# Nanobody replacements at the surface of a desulfoferrodoxin homolog

The target is a homolog of desulfoferrodoxin, a non-heme iron protein. Its site consists mostly of loops, with a few strand residues, and mixes hydrophobic side chains with lysines, glutamates and glutamines.

Target sequence: MTEVMQVYKCMVCGNIVEVVHAGRGQLVCCGQPMKLMEVKTTDEGKEKHVPVIEREGNKVYVKVGSVAHPMEEQHYIEWIEVIDDGCVHRKQLKPGDEPKAEFTVMSDRVSARAYCNIHGLWQSG

Starting binder, a 123-residue nanobody: QVQLVESGGGLVQAGGSLRLSCAASGRTDIVFLTGWFRQAPGKERESVAAIDNDGDYTHYADSVKGRFTISRDNSKNTVYLQMNSLKPEDTAVYYCAARAYVGGGGREIKDYWGQGTQVTVSS

A model of the two together, with the target as the first chain:
């Protein structure tokens, strides 16, 4: 059974999916179950992975993390997303980009997630 | 730039146990999955078991479920395969493999392989 906003990764081919509609089945890719990328907040490495949110009116600035994460070809933040009530804002990043993003939001409270290709999915507290 | 060294192979009687070790060195920080493969004479190499870098994800071939257990000790950069209730058909060269991102903006994946260790199960 899946839940909306869950992130799954195929450990064979590297496909990553995000659940937009929850179902009762198991996600399979390349002949085996996909790994659920559990959200991290307080684990080792949090200072470089937990997104930090700053807000100016309807603008939200996110950096990853309080200490900038490396953005190398083999180890980097792949995307940053902000959850804004029913809306999800996502910025895809490439090696060499700064590990940050800016979004225009509609709601008073937002949360952010960042995905590291090595260390998984991290969320603001 | 990941080096893998297997150990723990040998000759064992059917029904016996062995524990294989795979010690990793080099750029272990880019590895996201480590596993064991085996190849018997005249057969294709087949997947046996895999474990991710956190230890939260494991996968086993149907032929070894319930008999083999994969585990890891991150303080030693070592992955283990505990093989119980061994059968003659488990006889093979066992290879450790590490799957890593090597480039392409995180899209290129490469497997690094050990030299292999022989496991022979006598009846």
């Amino acid at each position: 059974m899946t839940e909306v906003m869950q992130v799954y990764k195929c450990m064979v081919c590297g496909n990553i999916v995000e659940v937009v509609h929850a179902g009762r089945g198991q996600l399979v890719c390349c002949g085996q179950p996909m790994k659920l990328m559990e959200v991290k907040t307080t684990d080792e490495g949090k200072e470089k992975h937990v997104p930090v949110i700053e807000r100016e009116g309807n603008k939200v600035y996110v950096k990853v993390g309080s200490v900038a994460h490396p953005m190398e070809e083999q180890h980097y933040i792949e995307w940053i997303e902000v959850i804004d009530d029913g809306c999800v804002h996502r910025k895809q990043l490439k090696p060499g980009d700064e590990p940050k993003a800016e979004f225009t939001v509609m709601s008073d409270r937002v949360s952010a997630r960042a995905y590291c290709n090595i260390h998984g999915l991290w969320q603001s507290g | 730039q990941v080096q893998l060294v297997e150990s723990g192979g040998g000759l064992v009687q059917a029904g016996g146990s062995l524990r294989l070790s795979c010690a990793a060195s080099g750029r272990t920080d880019i590895v996201f999955l480590t596993g064991w493969f085996r190849q018997a004479p005249g057969k294709e190499r087949e997947s046996v078991a895999a474990i991710d870098n956190d230890g939260d994800y494991t996968h086993y071939a149907d032929s070894v479920k319930g008999r083999f257990t994969i585990s890891r000790d991150n303080s030693k950069n070592t992955v283990y395969l505990q093989m119980n209730s061994l059968k003659p058909e488990d006889t093979a060269v066992y290879y450790c493999a590490a799957r890593a991102y090597v480039g392409g903006g995180g899209r290129e994946i490469k497997d690094y392989w050990g030299q292999g260790t022989q496991v022979t199960v006598s009846s």

Numbering runs sequentially along each chain, without an antibody scheme. All interfaces are predicted, and the binding changes are computed from them rather than measured.

## 1. Asp29Ile and Asn53Leu

For the binder in complex with the target, Asp29Ile with Asn53Leu is predicted to reduce affinity. In CDR1, Asp29 only grazes target Ile118, while Asn53 in CDR2 hydrogen-bonds to that residue's backbone. A leucine side chain cannot make this bond, but the mutant has no reliable modelled pose, and neither replacement can be blamed alone.

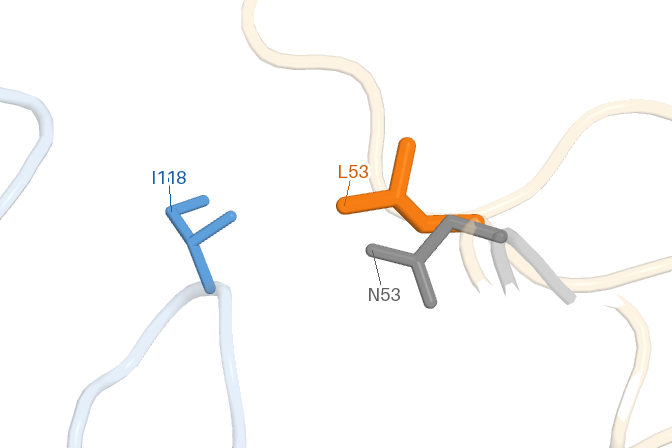
Binder Asn53Leu, with the old side chain in gray, the new one in orange and target Ile118 in blue. These views use one predicted model apiece and draw its polar contacts as dashes; the text goes by what most predictions agree on, which may be fewer bonds.

## 2. Asp56Ser

With Asp56Ser on the binder, predicted affinity roughly matches the running best. This CDR2 aspartate has no stable target contact, whereas serine hydrogen-bonds to target Lys35. The bond may only replace one with water, and the starting design stays.

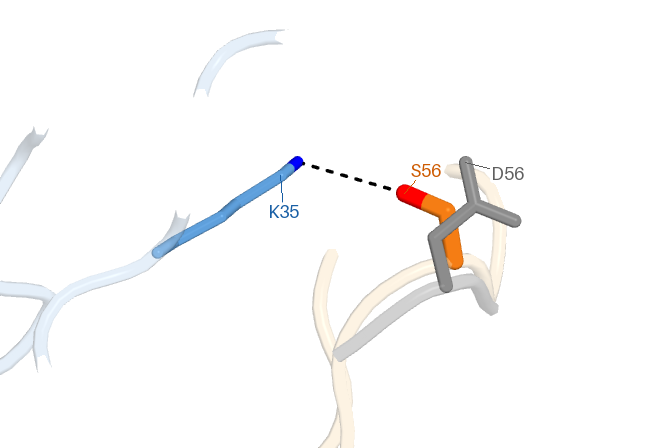
Asp56Ser beside target Lys35.

## 3. Asn53Ser and Val102Pro

Against the running best, Asn53Ser with Val102Pro wins on predicted affinity. Ser53 gives up the bond to the target's Ile118 backbone. In CDR3, Pro102 makes a backbone hydrogen bond to target Gln74, which valine hardly reaches. Binder Arg99 also settles against target Val12, and the binder's Gly104 backbone bonds to target Glu73. Both replacements carry forward, though this mutant cannot separate their effects.

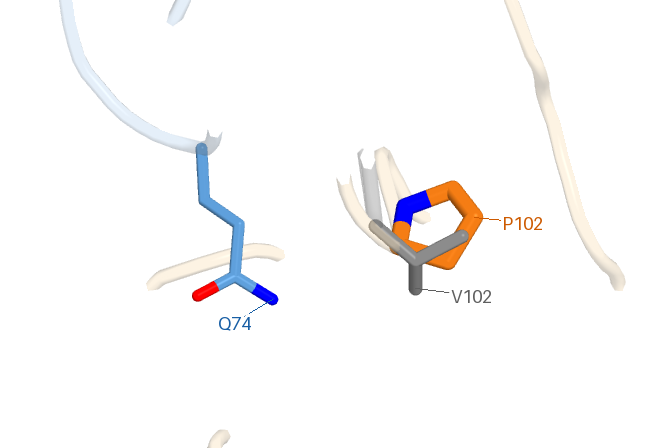
Val102Pro beside target Gln74.

## 4. Tyr101Leu

Tyr101Leu is modelled as an affinity-reducing replacement. The CDR3 tyrosine hydrogen-bonds to target Lys9, while leucine lies against target Asn117 and Ile118. Nonpolar contact apparently cannot make up for the lost ring and hydroxyl, so Tyr101 stays.

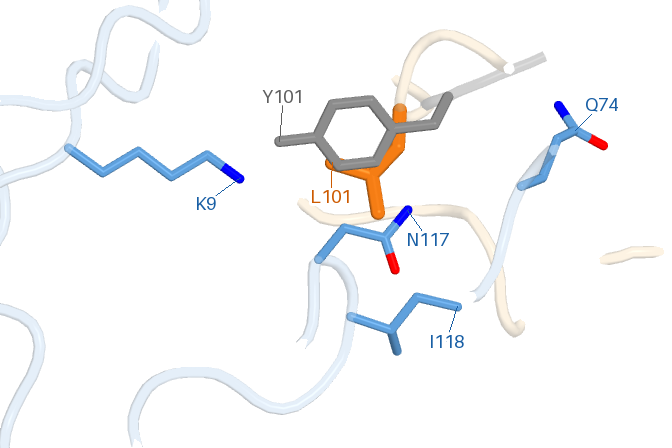
Tyr101Leu among target Lys9, Gln74, Asn117 and Ile118.

## 5. Ile109Met

With Ile109Met, computed affinity decreases relative to the running best. Isoleucine in CDR3 rests on target Cys13, and methionine reaches target Gly14 as well. The contacts do not explain the loss, although ordering a more flexible side chain may carry a cost. Ile109 is kept.

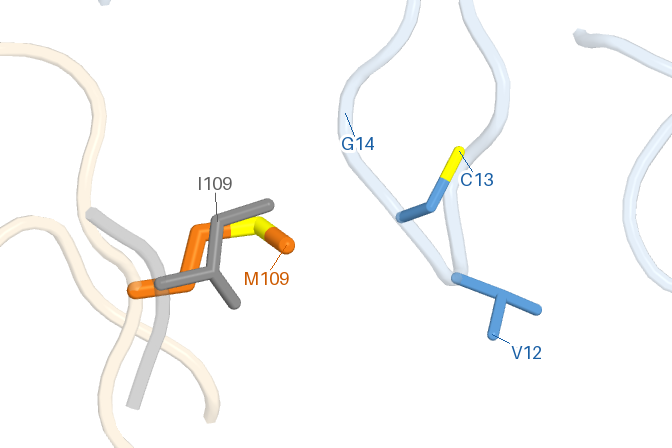
Ile109Met near target Val12, Cys13 and Gly14.

## 6. Leu33Lys

Against the running best, Leu33Lys loses heavily on predicted affinity. Leucine in CDR1 sits against target Met11. Lysine keeps that contact and bonds to the Met11 backbone, but binder Arg99 loses its own bond there. Partly burying a positive charge near that arginine is probably costly, and the mutant is dropped.

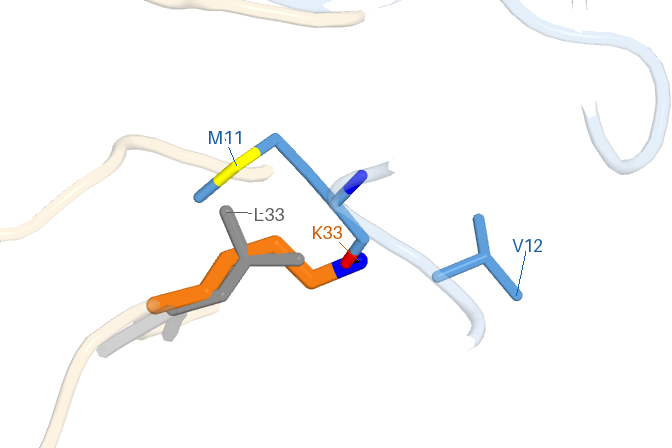
Leu33Lys near target Met11 and Val12.

## 7. Pro102Val

The Pro102Val reversion is predicted to reduce affinity. The backbone bond to target Gln74 disappears, along with the bonds from binder Arg99 to target Met11 and from binder Gly104 to target Glu73. Because Ser53 remains, this isolates a benefit of proline, whose ring may hold CDR3 in a suitable shape. Pro102 stays.

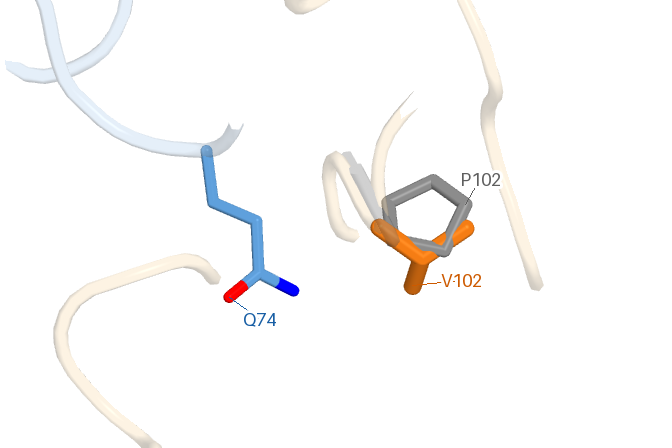
Pro102Val beside target Gln74.

## 8. Arg99Ile

With Arg99Ile, predicted affinity falls far below the running best. The CDR3 arginine bonds to the backbone of target Met11 and leans on target Val12. Isoleucine has neither its reach nor its hydrogen-bond donors, a plausible cause, though the mutant cannot be placed reliably on the target. Arg99 is retained.

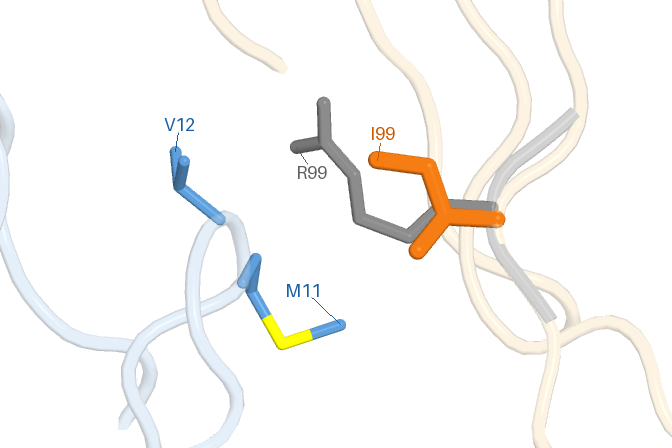
Arg99Ile with target Met11 and Val12.

## 9. Phe32Trp

Against the running best, Phe32Trp wins on computed affinity. Phenylalanine in CDR1 covers target Lys9 and Met11, and the larger indole extends to target Ile118, probably burying more nonpolar surface.

Elsewhere, binder Arg27 gains a salt bridge to target Glu72, which also comes near the like charge of binder Asp29, and the binder's Tyr101 backbone bonds to target Gln74. Bonds from binder Tyr57 to target Pro33 and binder Gly105 to target Glu73 are lost. This mutant becomes the running best.

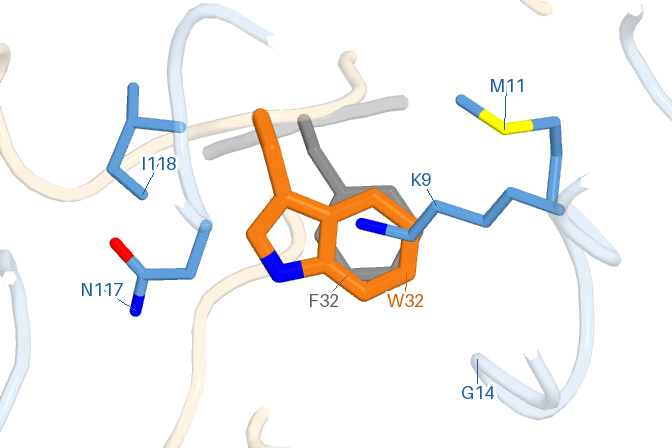
Phe32Trp among target Lys9, Met11, Gly14, Asn117 and Ile118.

## 10. Pro102Ile

Pro102Ile is an affinity-reducing replacement in the modelled complex. With Trp32 present, proline only brushes target Gln74, as does isoleucine, so contacts offer no explanation. A role for proline in restraining the loop would fit both this result and valine's. Pro102 remains.

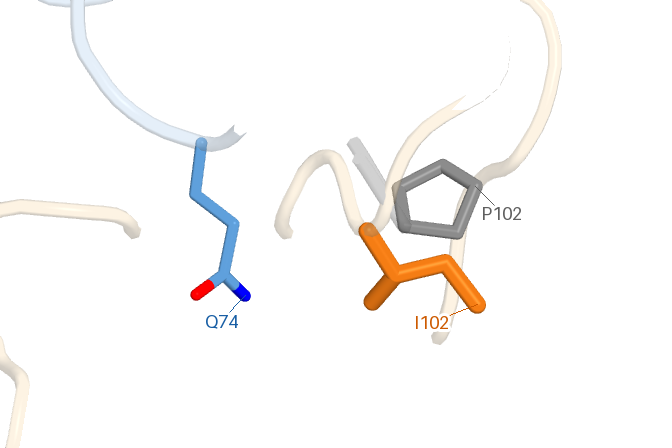
Pro102Ile beside target Gln74.

## 11. Ile30Thr and Val31Leu

With Ile30Thr and Val31Leu in CDR1, predicted affinity drops sharply relative to the running best. Position 30 still rests on target Gln74, and position 31 still grazes target Ile118. Framework Gln1 of the binder loses its bond to Gln74, but that hardly explains so large a fall. The replacements cannot be judged separately, and neither is kept.

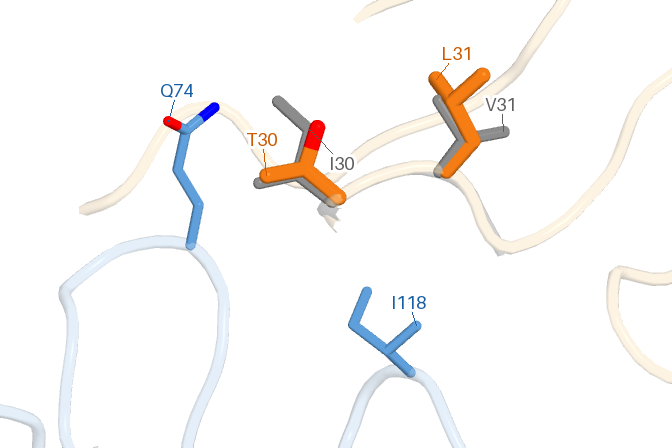
Ile30Thr and Val31Leu with target Gln74 and Ile118.

## 12. Asp54Asn and Pro102Thr

Against the running best, Asp54Asn with Pro102Thr loses on predicted affinity. Neutralizing the CDR2 aspartate removes its salt bridge with target Lys40. Threonine, like proline, scarcely meets target Gln74. The lost charge, a looser CDR3 or both could be responsible, and the pair is discarded.

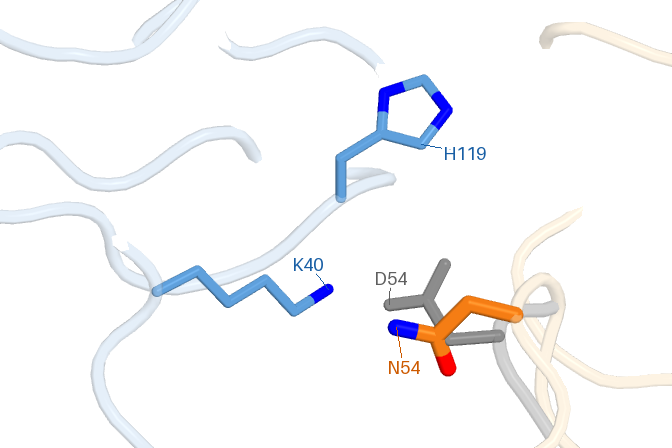
Asp54Asn near target Lys40 and His119.

## 13. Arg99Lys and Ile109Leu

Arg99Lys with Ile109Leu is predicted to reduce affinity greatly. Arginine bonds to the backbones of target Met11 and Val12, whereas lysine bonds to and rests on Val12 alone. Leucine preserves the contact with target Cys13. Losing the broad guanidinium group is a plausible cause, but Ile109Leu may contribute. Neither carries forward.

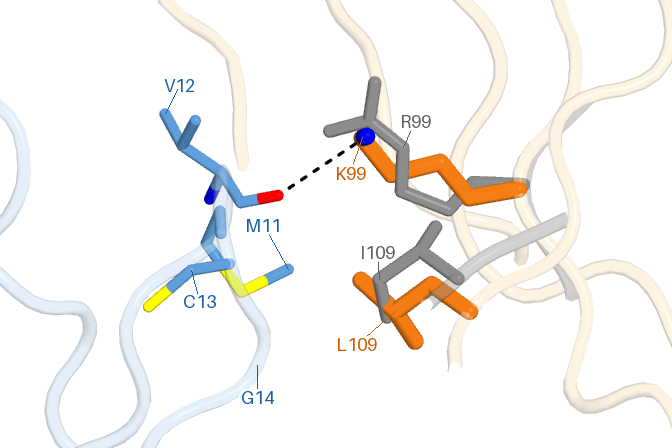
Arg99Lys and Ile109Leu along target Met11, Val12, Cys13 and Gly14.

## 14. Ser53Asn

With the Ser53Asn reversion, predicted affinity increases relative to the running best. Serine scarcely reaches target Ile118, and the longer asparagine restores the hydrogen bond to its backbone, although binder Ile109 loses its contact with target Cys13. Asn53 is adopted. This suggests that serine was merely carried along by proline in mutant 3.

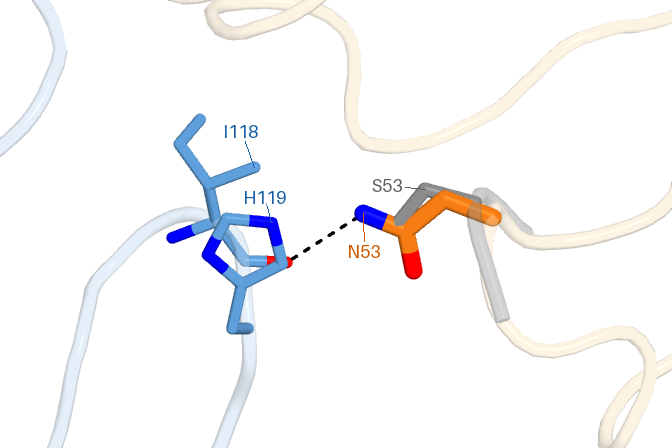
Ser53Asn near target Ile118 and His119.

## 15. Asp52Asn

Against the running best, Asp52Asn loses on modelled affinity. The CDR2 aspartate forms a salt bridge with target Lys35, while the similarly sized amide only skims target Met11 and Lys35. Binder Asp56 takes up a bridge to that lysine, and the binder's Gly105 backbone bonds to target Glu73 and Tyr76. These apparently do not compensate for the charge lost at position 52, and Asp52 stays.

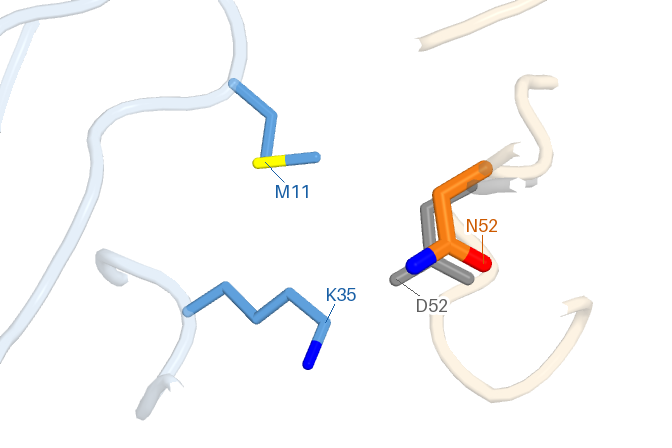
Asp52Asn near target Met11 and Lys35.

## The final design and what the target wants

The overall best is mutant 14, which differs from the start by Phe32Trp and Val102Pro. It is predicted to bind far better than the starting design, and its interface is modelled with confidence.

Final sequence: QVQLVESGGGLVQAGGSLRLSCAASGRTDIVWLTGWFRQAPGKERESVAAIDNDGDYTHYADSVKGRFTISRDNSKNTVYLQMNSLKPEDTAVYYCAARAYPGGGGREIKDYWGQGTQVTVSS

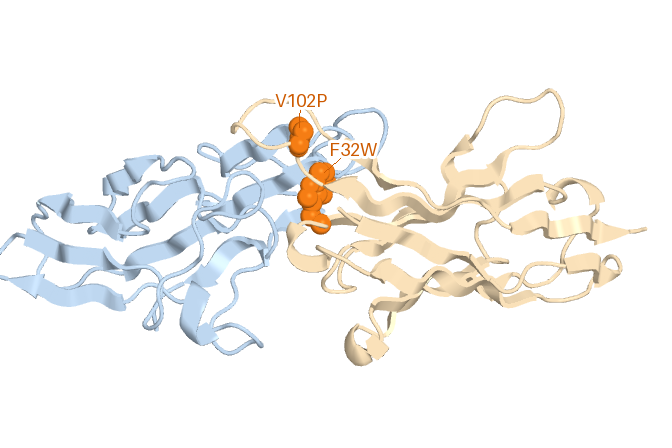
The final complex, with the target in pale blue, the binder in pale orange and the Phe32Trp and Val102Pro side chains as orange spheres.

The predictions favor nonpolar cover over target Met11, supplied by binder Leu33, Tyr57 and a large aromatic at position 32 that also reaches target Ile118. They favor side chains that can hydrogen-bond to exposed target backbone: arginine at binder position 99 for Met11 and Val12, and asparagine at 53 for Ile118.

The target's lysines are best met in the models by binder Tyr101 at Lys9, Asp52 at Lys35 and, less certainly, Asp54 at Lys40. Proline is preferred at binder position 102, probably for loop shape.

On the binder, the predictions argue against lysine at 33, aliphatic side chains at 99 or 101, methionine at 109, neutralizing 52, and combining Thr30 with Leu31. An added contact alone, as with Ser56 or Met109, does not ensure higher predicted affinity.